The surface covered by the binder was one face of a helical hairpin: two helices and the short loop joining them. Its middle was greasy, lined with methionine, leucine, isoleucine and alanine, while its rim was strongly charged, with a run of acidic side chains along the first helix and an arginine on each helix. The target was a DUF465 domain-containing protein from Rhodobacterales, and the binder was a nanobody, which reached this face with its three CDR loops and part of its framework. All structures and binding effects described here were computed, none was measured, and whether any of these designs binds in reality is unknown.

Target, DUF465 domain-containing protein: MLVDDKKRKMDRTAVLQVELATMRQQHRDLDMAIDAIHETANPDMLTLQRLKRQKLAIKDEISRLEDEITPDIIA

Starting nanobody: QVQLQESGGGLVQAGDSLRLSCAASGRTSGIQLMGWFRQAPGKEREFVAASSSLTIYADSVKGRFTISRNNAKNTVYLQMNSLKPEDTAVYYCVAVVDRSDGSGSGRRYKYYWGQGTQVTVSS

Predicted structure:
Amino acid sequence: MLVDDKKRKMDRTAVLQVELATMRQQHRDLDMAIDAIHETANPDMLTLQRLKRQKLAIKDEISRLEDEITPDIIA
Amino acid sequence: QVQLQESGGGLVQAGDSLRLSCAASGRTSGIQLMGWFRQAPGKEREFVAASSSLTIYADSVKGRFTISRNNAKNTVYLQMNSLKPEDTAVYYCVAVVDRSDGSGSGRRYKYYWGQGTQVTVSS
Repeated sequence: MLVDDKKRKMDRTAVLQVELATMRQQHRDLDMAIDAIHETANPDMLTLQRLKRQKLAIKDEISRLEDEITPDIIA
Repeated sequence: QVQLQESGGGLVQAGDSLRLSCAASGRTSGIQLMGWFRQAPGKEREFVAASSSLTIYADSVKGRFTISRNNAKNTVYLQMNSLKPEDTAVYYCVAVVDRSDGSGSGRRYKYYWGQGTQVTVSS
């Protein structure tokens, strides 16, 4: 198999980084909505529980994408 | 630093449609999410819908209400179809800015609210 592995690896990592950024934004947006609902005195618990479940599912996908990427962990 | 102005409210009959608008002005570049809450007489304010990188609805309005956003105009809309008397409420626009305030308080988000627009649905 004759492939430019360096270029292909960069292209795949770039795609994964875009997907990761998208999911992080969705997670943040759900967090914002959940927080706003909690600001009410008697929040709609059905909606709140559904959004929290969705947030957890997105967090799991973020973790899976992070594991697929070899991250630079230097802070 | 964000001002919100709702419009489009009114008196309608059950089964009718209404379209609400909310225009944002001021420092709008930081707005990450716009949406709607409503408050019926004698009840607490409740979530209706939000628009950002995804669209979120309360279960009570799914299938009947549609939220949309025109980023160029910094405006969010709520199309309300098949209106019911229980949809009667003051509808408030909200805009959310993600702010890292560094205070350690845990509150990361800044909320801006409109003055509200009355929707009344008669049977």

Residues were numbered sequentially along each chain. On the target, the first helix contributed Gln25 to Glu39, the loop Thr40 to Asp44, and the second helix Leu46 to Gln54. In the starting model, the binder's Gln32, Leu33, Val96, Asp98 and Tyr109 gathered around target Met32. Its CDR2 ran from target Asp29 across Leu30 to Arg50, and its framework residues Phe37, Glu44 and Phe47 lay near the loop.

The first mutant carried I56M, in CDR2, and was expected to enhance affinity. Ile56 had packed against target Leu30 and Leu51; Met56 kept both and added Ala33. The longer, more flexible side chain probably filled the greasy groove between the helices more fully. Binder Ser53 also gained a side-chain hydrogen bond to the backbone of target Gln26. I56M was carried forward into the parent.

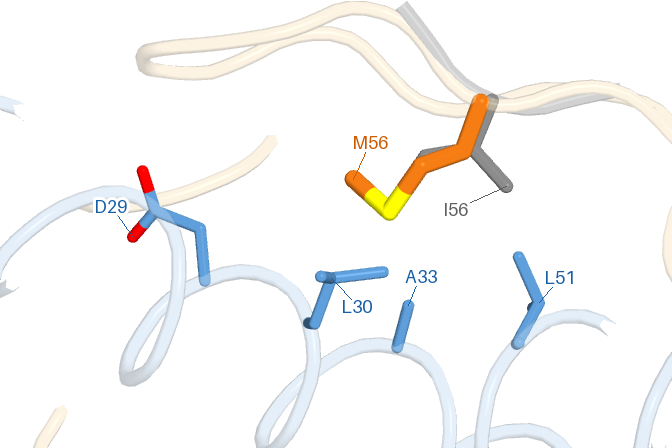
Close-up of I56M, with the old side chain in gray, the new one in orange and target residues Asp29, Leu30, Ala33 and Leu51 in blue. These views use one predicted model apiece and draw its polar contacts as dashes; the description keeps to bonds found in a majority of the models.

Next came L54V, also in CDR2, and the modelled interface deteriorated. In the parent, Leu54 packed against target Gln26 and Leu30, whereas Val54 made only marginal contact with them and with Asp29 and Gln54. Valine is hydrophobic too, so the likely problem was its shorter reach. Leu54 was retained.

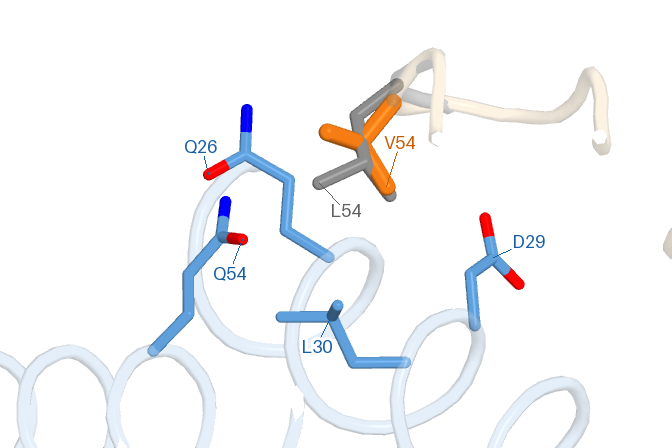
Close-up of L54V beside target residues Gln26, Asp29, Leu30 and Gln54.

The A58Y mutant changed a small residue near the end of CDR2, with a large predicted loss. Ala58 had only grazed target Thr47 and Arg50, and no dependable position could be modelled for Tyr58. A plausible reading is that a bulky ring was hard to fit where alanine had sat close to the second helix. The parent kept Ala58.

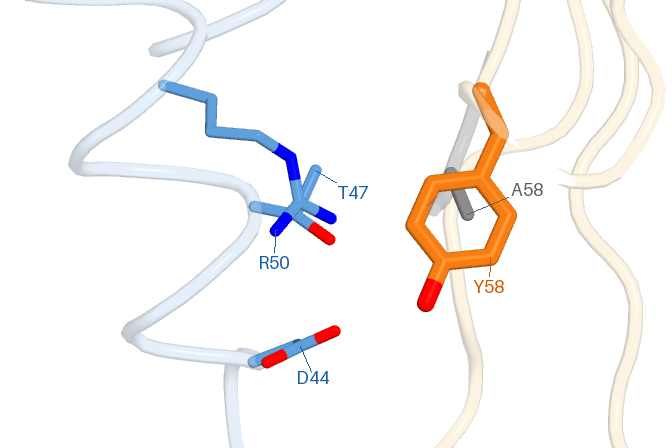
Close-up of A58Y, with target residues Asp44, Thr47 and Arg50.

Two swaps were then made together, S53I in CDR2 and D98T in CDR3, and the double mutant scored below the parent in the computed ranking. Ser53 had packed on target Gln25, bonded through its side chain to Asp29 and to the backbone of Gln26, and bonded through its own backbone to Asp29. Asp98 had packed on Met32. Neither new side chain could be placed reliably. Isoleucine cannot make the side-chain hydrogen bonds of serine, which may have contributed, but the pair does not show which swap did the harm. Neither was kept.

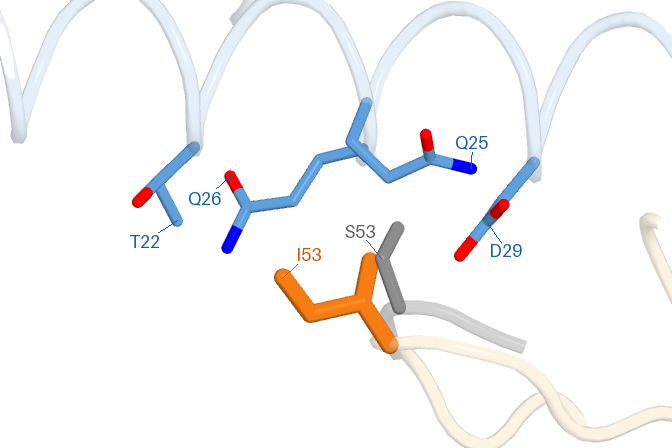
Close-up of S53I from the S53I/D98T mutant, with target residues Thr22, Gln25, Gln26 and Asp29.

At position 111, in CDR3, the swap was Y111L, and the modelled interaction became much weaker. Tyr111 had formed a hydrogen bond with target Asp35 while packing on Ala36 and Glu39; the model gave Leu111 no trustworthy placement. Leucine offers no polar group to the two acidic residues, which probably explains the loss. Tyr111 stayed.

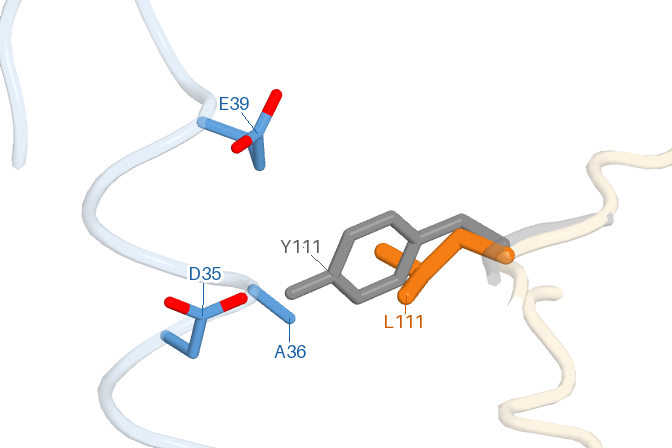
Close-up of Y111L, laid onto the pose of the earlier design, with target residues Asp35, Ala36 and Glu39.

Y57W, in CDR2, left the predicted affinity essentially unchanged. Residue 57 met target Arg50 through a hydrogen bond from its own backbone, and this bond survived the swap. That may be why the side chain made so little difference. A nearby like-charge approach between binder Lys62 and Arg50 disappeared, without visible benefit. The parent kept Tyr57.

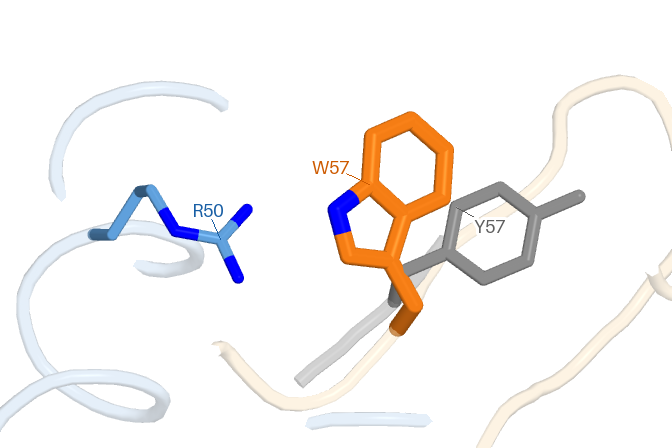
Close-up of Y57W beside target residue Arg50.

The Q32Y mutant, in CDR1, was expected to reduce affinity greatly. Gln32 had packed on target Met32, but Tyr32 had no well-defined place in the model. The larger aromatic ring may have been difficult to fit among the loops crowded around that methionine. Gln32 was retained.

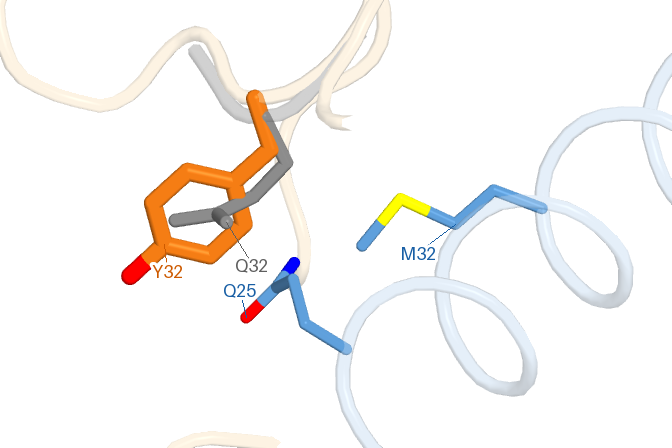
Close-up of Q32Y, with target residues Gln25 and Met32.

Position 111 was then revisited with Y111K, for a large predicted gain. In place of tyrosine's single hydrogen bond to target Asp35, Lys111 formed salt bridges with both Asp35 and Glu39, and it still packed on Ala36 and Glu39. A positive charge between two negative ones is the natural explanation, and it agrees with the poor showing of uncharged leucine at the same site. Y111K joined I56M in the parent.

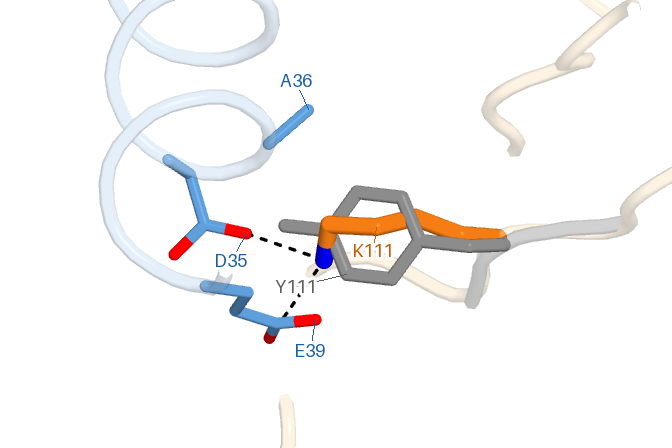
Close-up of Y111K, with target residues Asp35, Ala36 and Glu39.

R107L, elsewhere in CDR3, scored level with the parent. Arg107 had by then only skimmed target Glu39, and Leu107 made no lasting contact with the target, so there was little to lose. Binder Asp98 gained a salt bridge with target Arg28, yet no net improvement was predicted. Arg107 remained.

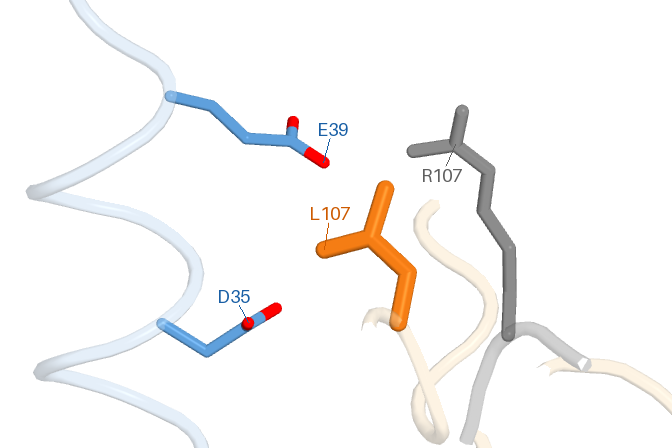
Close-up of R107L, with target residues Asp35 and Glu39.

With L33Y, in CDR1, the modelled interface deteriorated severely. Leu33 of the binder had packed on target Met32 and Ala33; Tyr33 could not be positioned with any confidence. A larger and more polar side chain was probably a poor match for this greasy spot. Leu33 was kept.

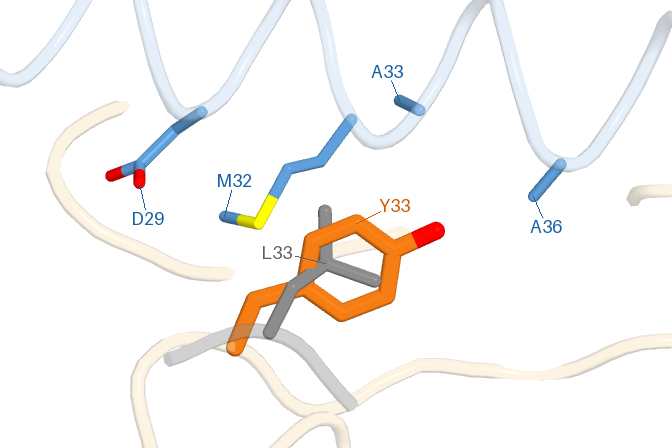
Close-up of L33Y, with target residues Asp29, Met32, Ala33 and Ala36.

The next mutant combined Q32Y in CDR1 with D59F in CDR2, and again a large loss was predicted. Asp59 had packed on target Leu46, paired its charge with Arg50 and bonded through its backbone to Thr47. Neither Tyr32 nor Phe59 was placed reliably. Phenylalanine cannot form the salt bridge, but Q32Y had already done badly alone, so the cost of D59F remained unresolved. Both swaps were dropped.

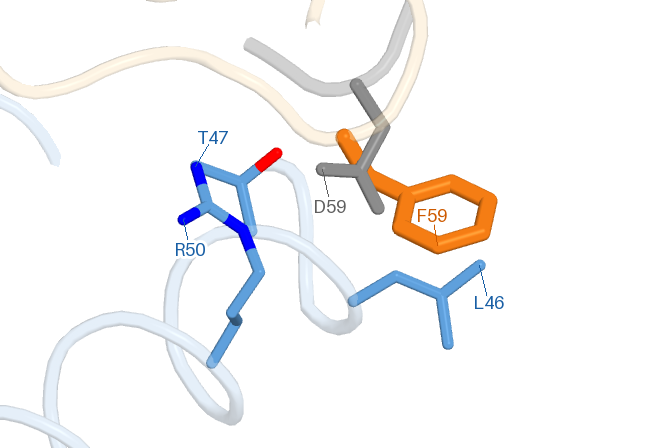
Close-up of D59F from the Q32Y/D59F mutant, with target residues Leu46, Thr47 and Arg50.

V96I/Y109F changed two CDR3 residues at once, and the modelled interaction got stronger. Ile96 packed on target Met32 as Val96 had. Phe109 gave up tyrosine's hydrogen bond to Asp31 but still packed on Asp31, Met32 and Asp35, and added Arg28. Binder Asp98 also gained a salt bridge with Arg28. Extra hydrophobic bulk around Met32 may have helped, though the gain belongs to the pair and cannot be divided. Both swaps entered the parent.

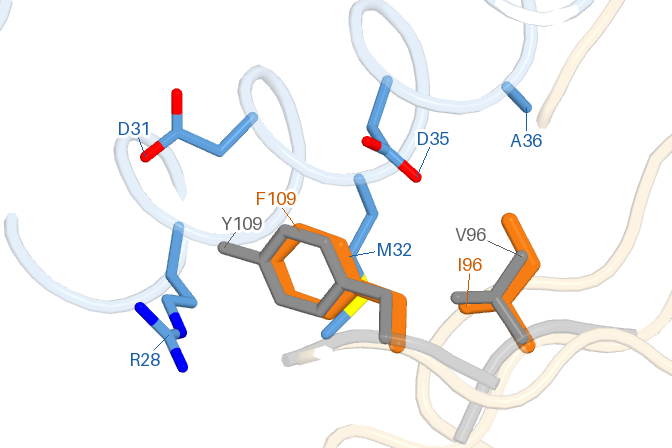
Close-up of V96I/Y109F, with target residues Arg28, Asp31, Met32, Asp35 and Ala36.

S52R, in CDR2, brought no meaningful change in predicted affinity. Ser52 had hydrogen-bonded to target Asp29. Arg52 formed a salt bridge with Asp29 and a side-chain hydrogen bond to the backbone of Gln25, but it also lay close to the like-charged Arg28, and binder Asp98 lost its packing on Met32. These gains and losses may have cancelled. Ser52 stayed.

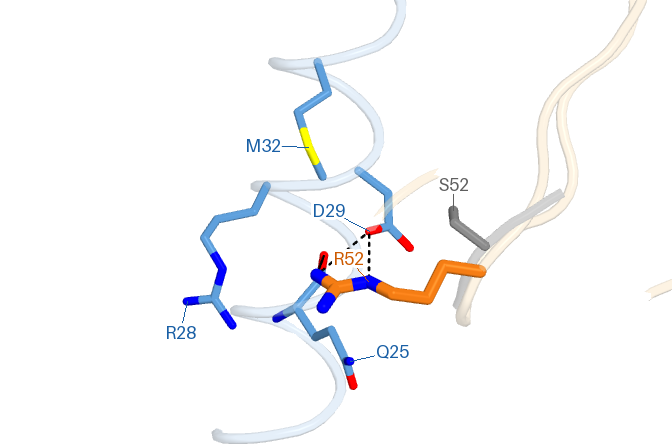
Close-up of S52R, with target residues Gln25, Arg28, Asp29 and Met32.

I96Y returned to one of the new CDR3 residues and was expected to reduce affinity sharply. Tyr96 still packed on target Met32 and even reached Ala36. Around it, however, binder Phe37 lost Ile37, Asp98 lost Met32 and Phe109 lost Asp31. The bulkier ring probably disturbed its neighbours. Ile96 was retained.

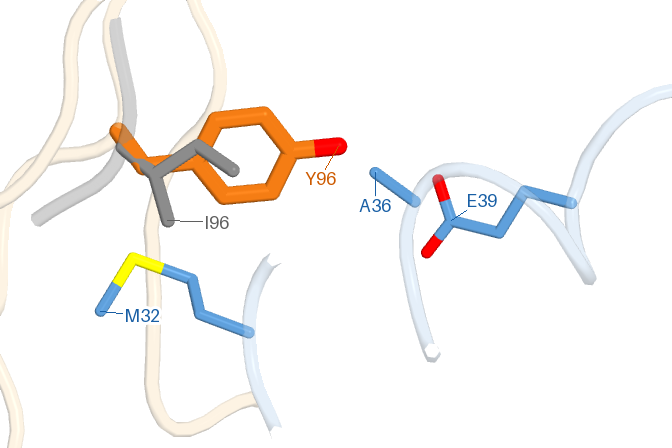
Close-up of I96Y, with target residues Met32, Ala36 and Glu39.

L54N, in CDR2, produced another large predicted loss. The packing of Leu54 on target Gln26 and Leu30 gave way to slight contact with Gln26 and Asp29. A polar amide was probably a poor substitute for a greasy side chain beside Leu30. The parent kept Leu54.

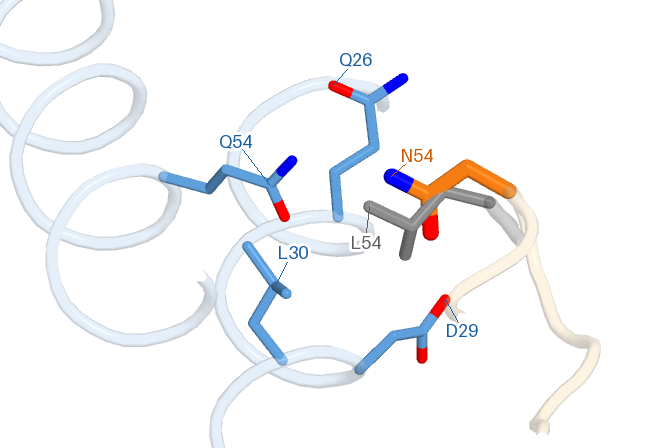
Close-up of L54N, with target residues Gln26, Asp29, Leu30 and Gln54.

Finally, F109L, in CDR3, scored about the same as the parent. Leu109 held on to target Met32 but lost Arg28, Asp31 and Asp35, and binder Asp98 lost both its packing on Met32 and its salt bridge with Arg28. The contacts alone do not explain why so much could go at no predicted cost. Phe109 was kept.

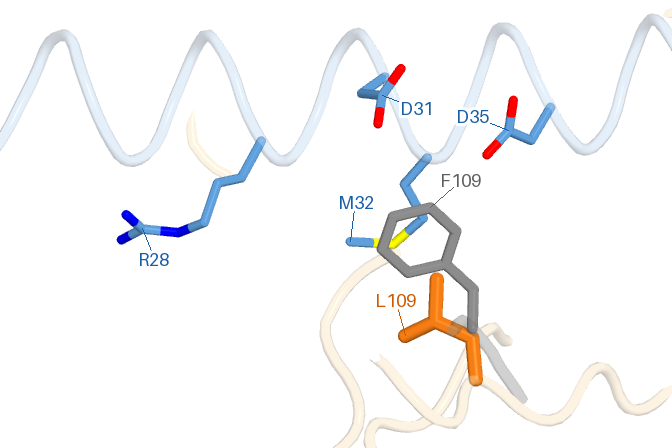
Close-up of F109L, with target residues Arg28, Asp31, Met32 and Asp35.

The best design was therefore the parent carrying I56M, Y111K, V96I and Y109F, with a large predicted gain over the starting nanobody.

Final nanobody: QVQLQESGGGLVQAGDSLRLSCAASGRTSGIQLMGWFRQAPGKEREFVAASSSLTMYADSVKGRFTISRNNAKNTVYLQMNSLKPEDTAVYYCVAIVDRSDGSGSGRRFKKYWGQGTQVTVSS

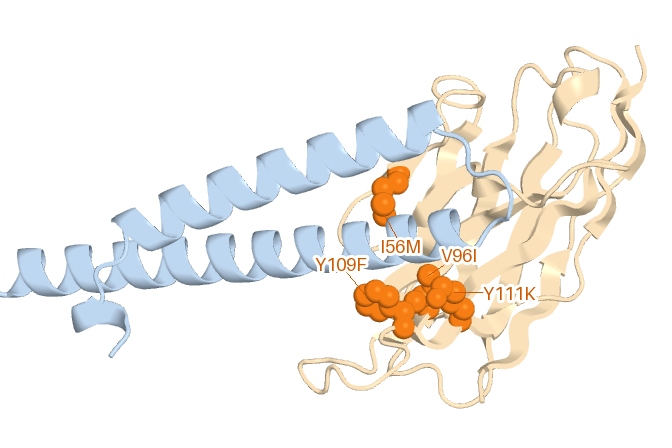
The whole final complex, with the target in pale blue, the binder in pale orange and the side chains that differ from the start as orange spheres.

For this target, the predictions favored a binder that matched both the greasy middle and the charged rim. Position 111 called for a positive side chain between Asp35 and Glu39: lysine far surpassed tyrosine, and leucine failed. Position 54 favored leucine against Gln26 and Leu30, since valine was too short and asparagine too polar. Position 56 favored methionine over isoleucine, reaching Leu30, Ala33 and Leu51.

Around Met32, the predictions supported keeping Gln32 and Leu33 and avoiding tyrosine at either position. Tyrosine was also unfavorable at position 96, where isoleucine served well, although its benefit was never separated from that of Phe109. Position 109 accepted phenylalanine or leucine about equally. Position 58 was best left small.

Some positions were more forgiving: Trp57, Arg52 and Leu107 each changed little. Ser53, Asp98 and Asp59 made polar or charged contacts that seem worth preserving, but their swaps were tested only in combination, so that advice remains tentative. Overall, the predictions favored opposite charge facing the acidic rim, flexible hydrophobic side chains over the middle, and caution with bulky aromatic rings where the loops were already close to the helices.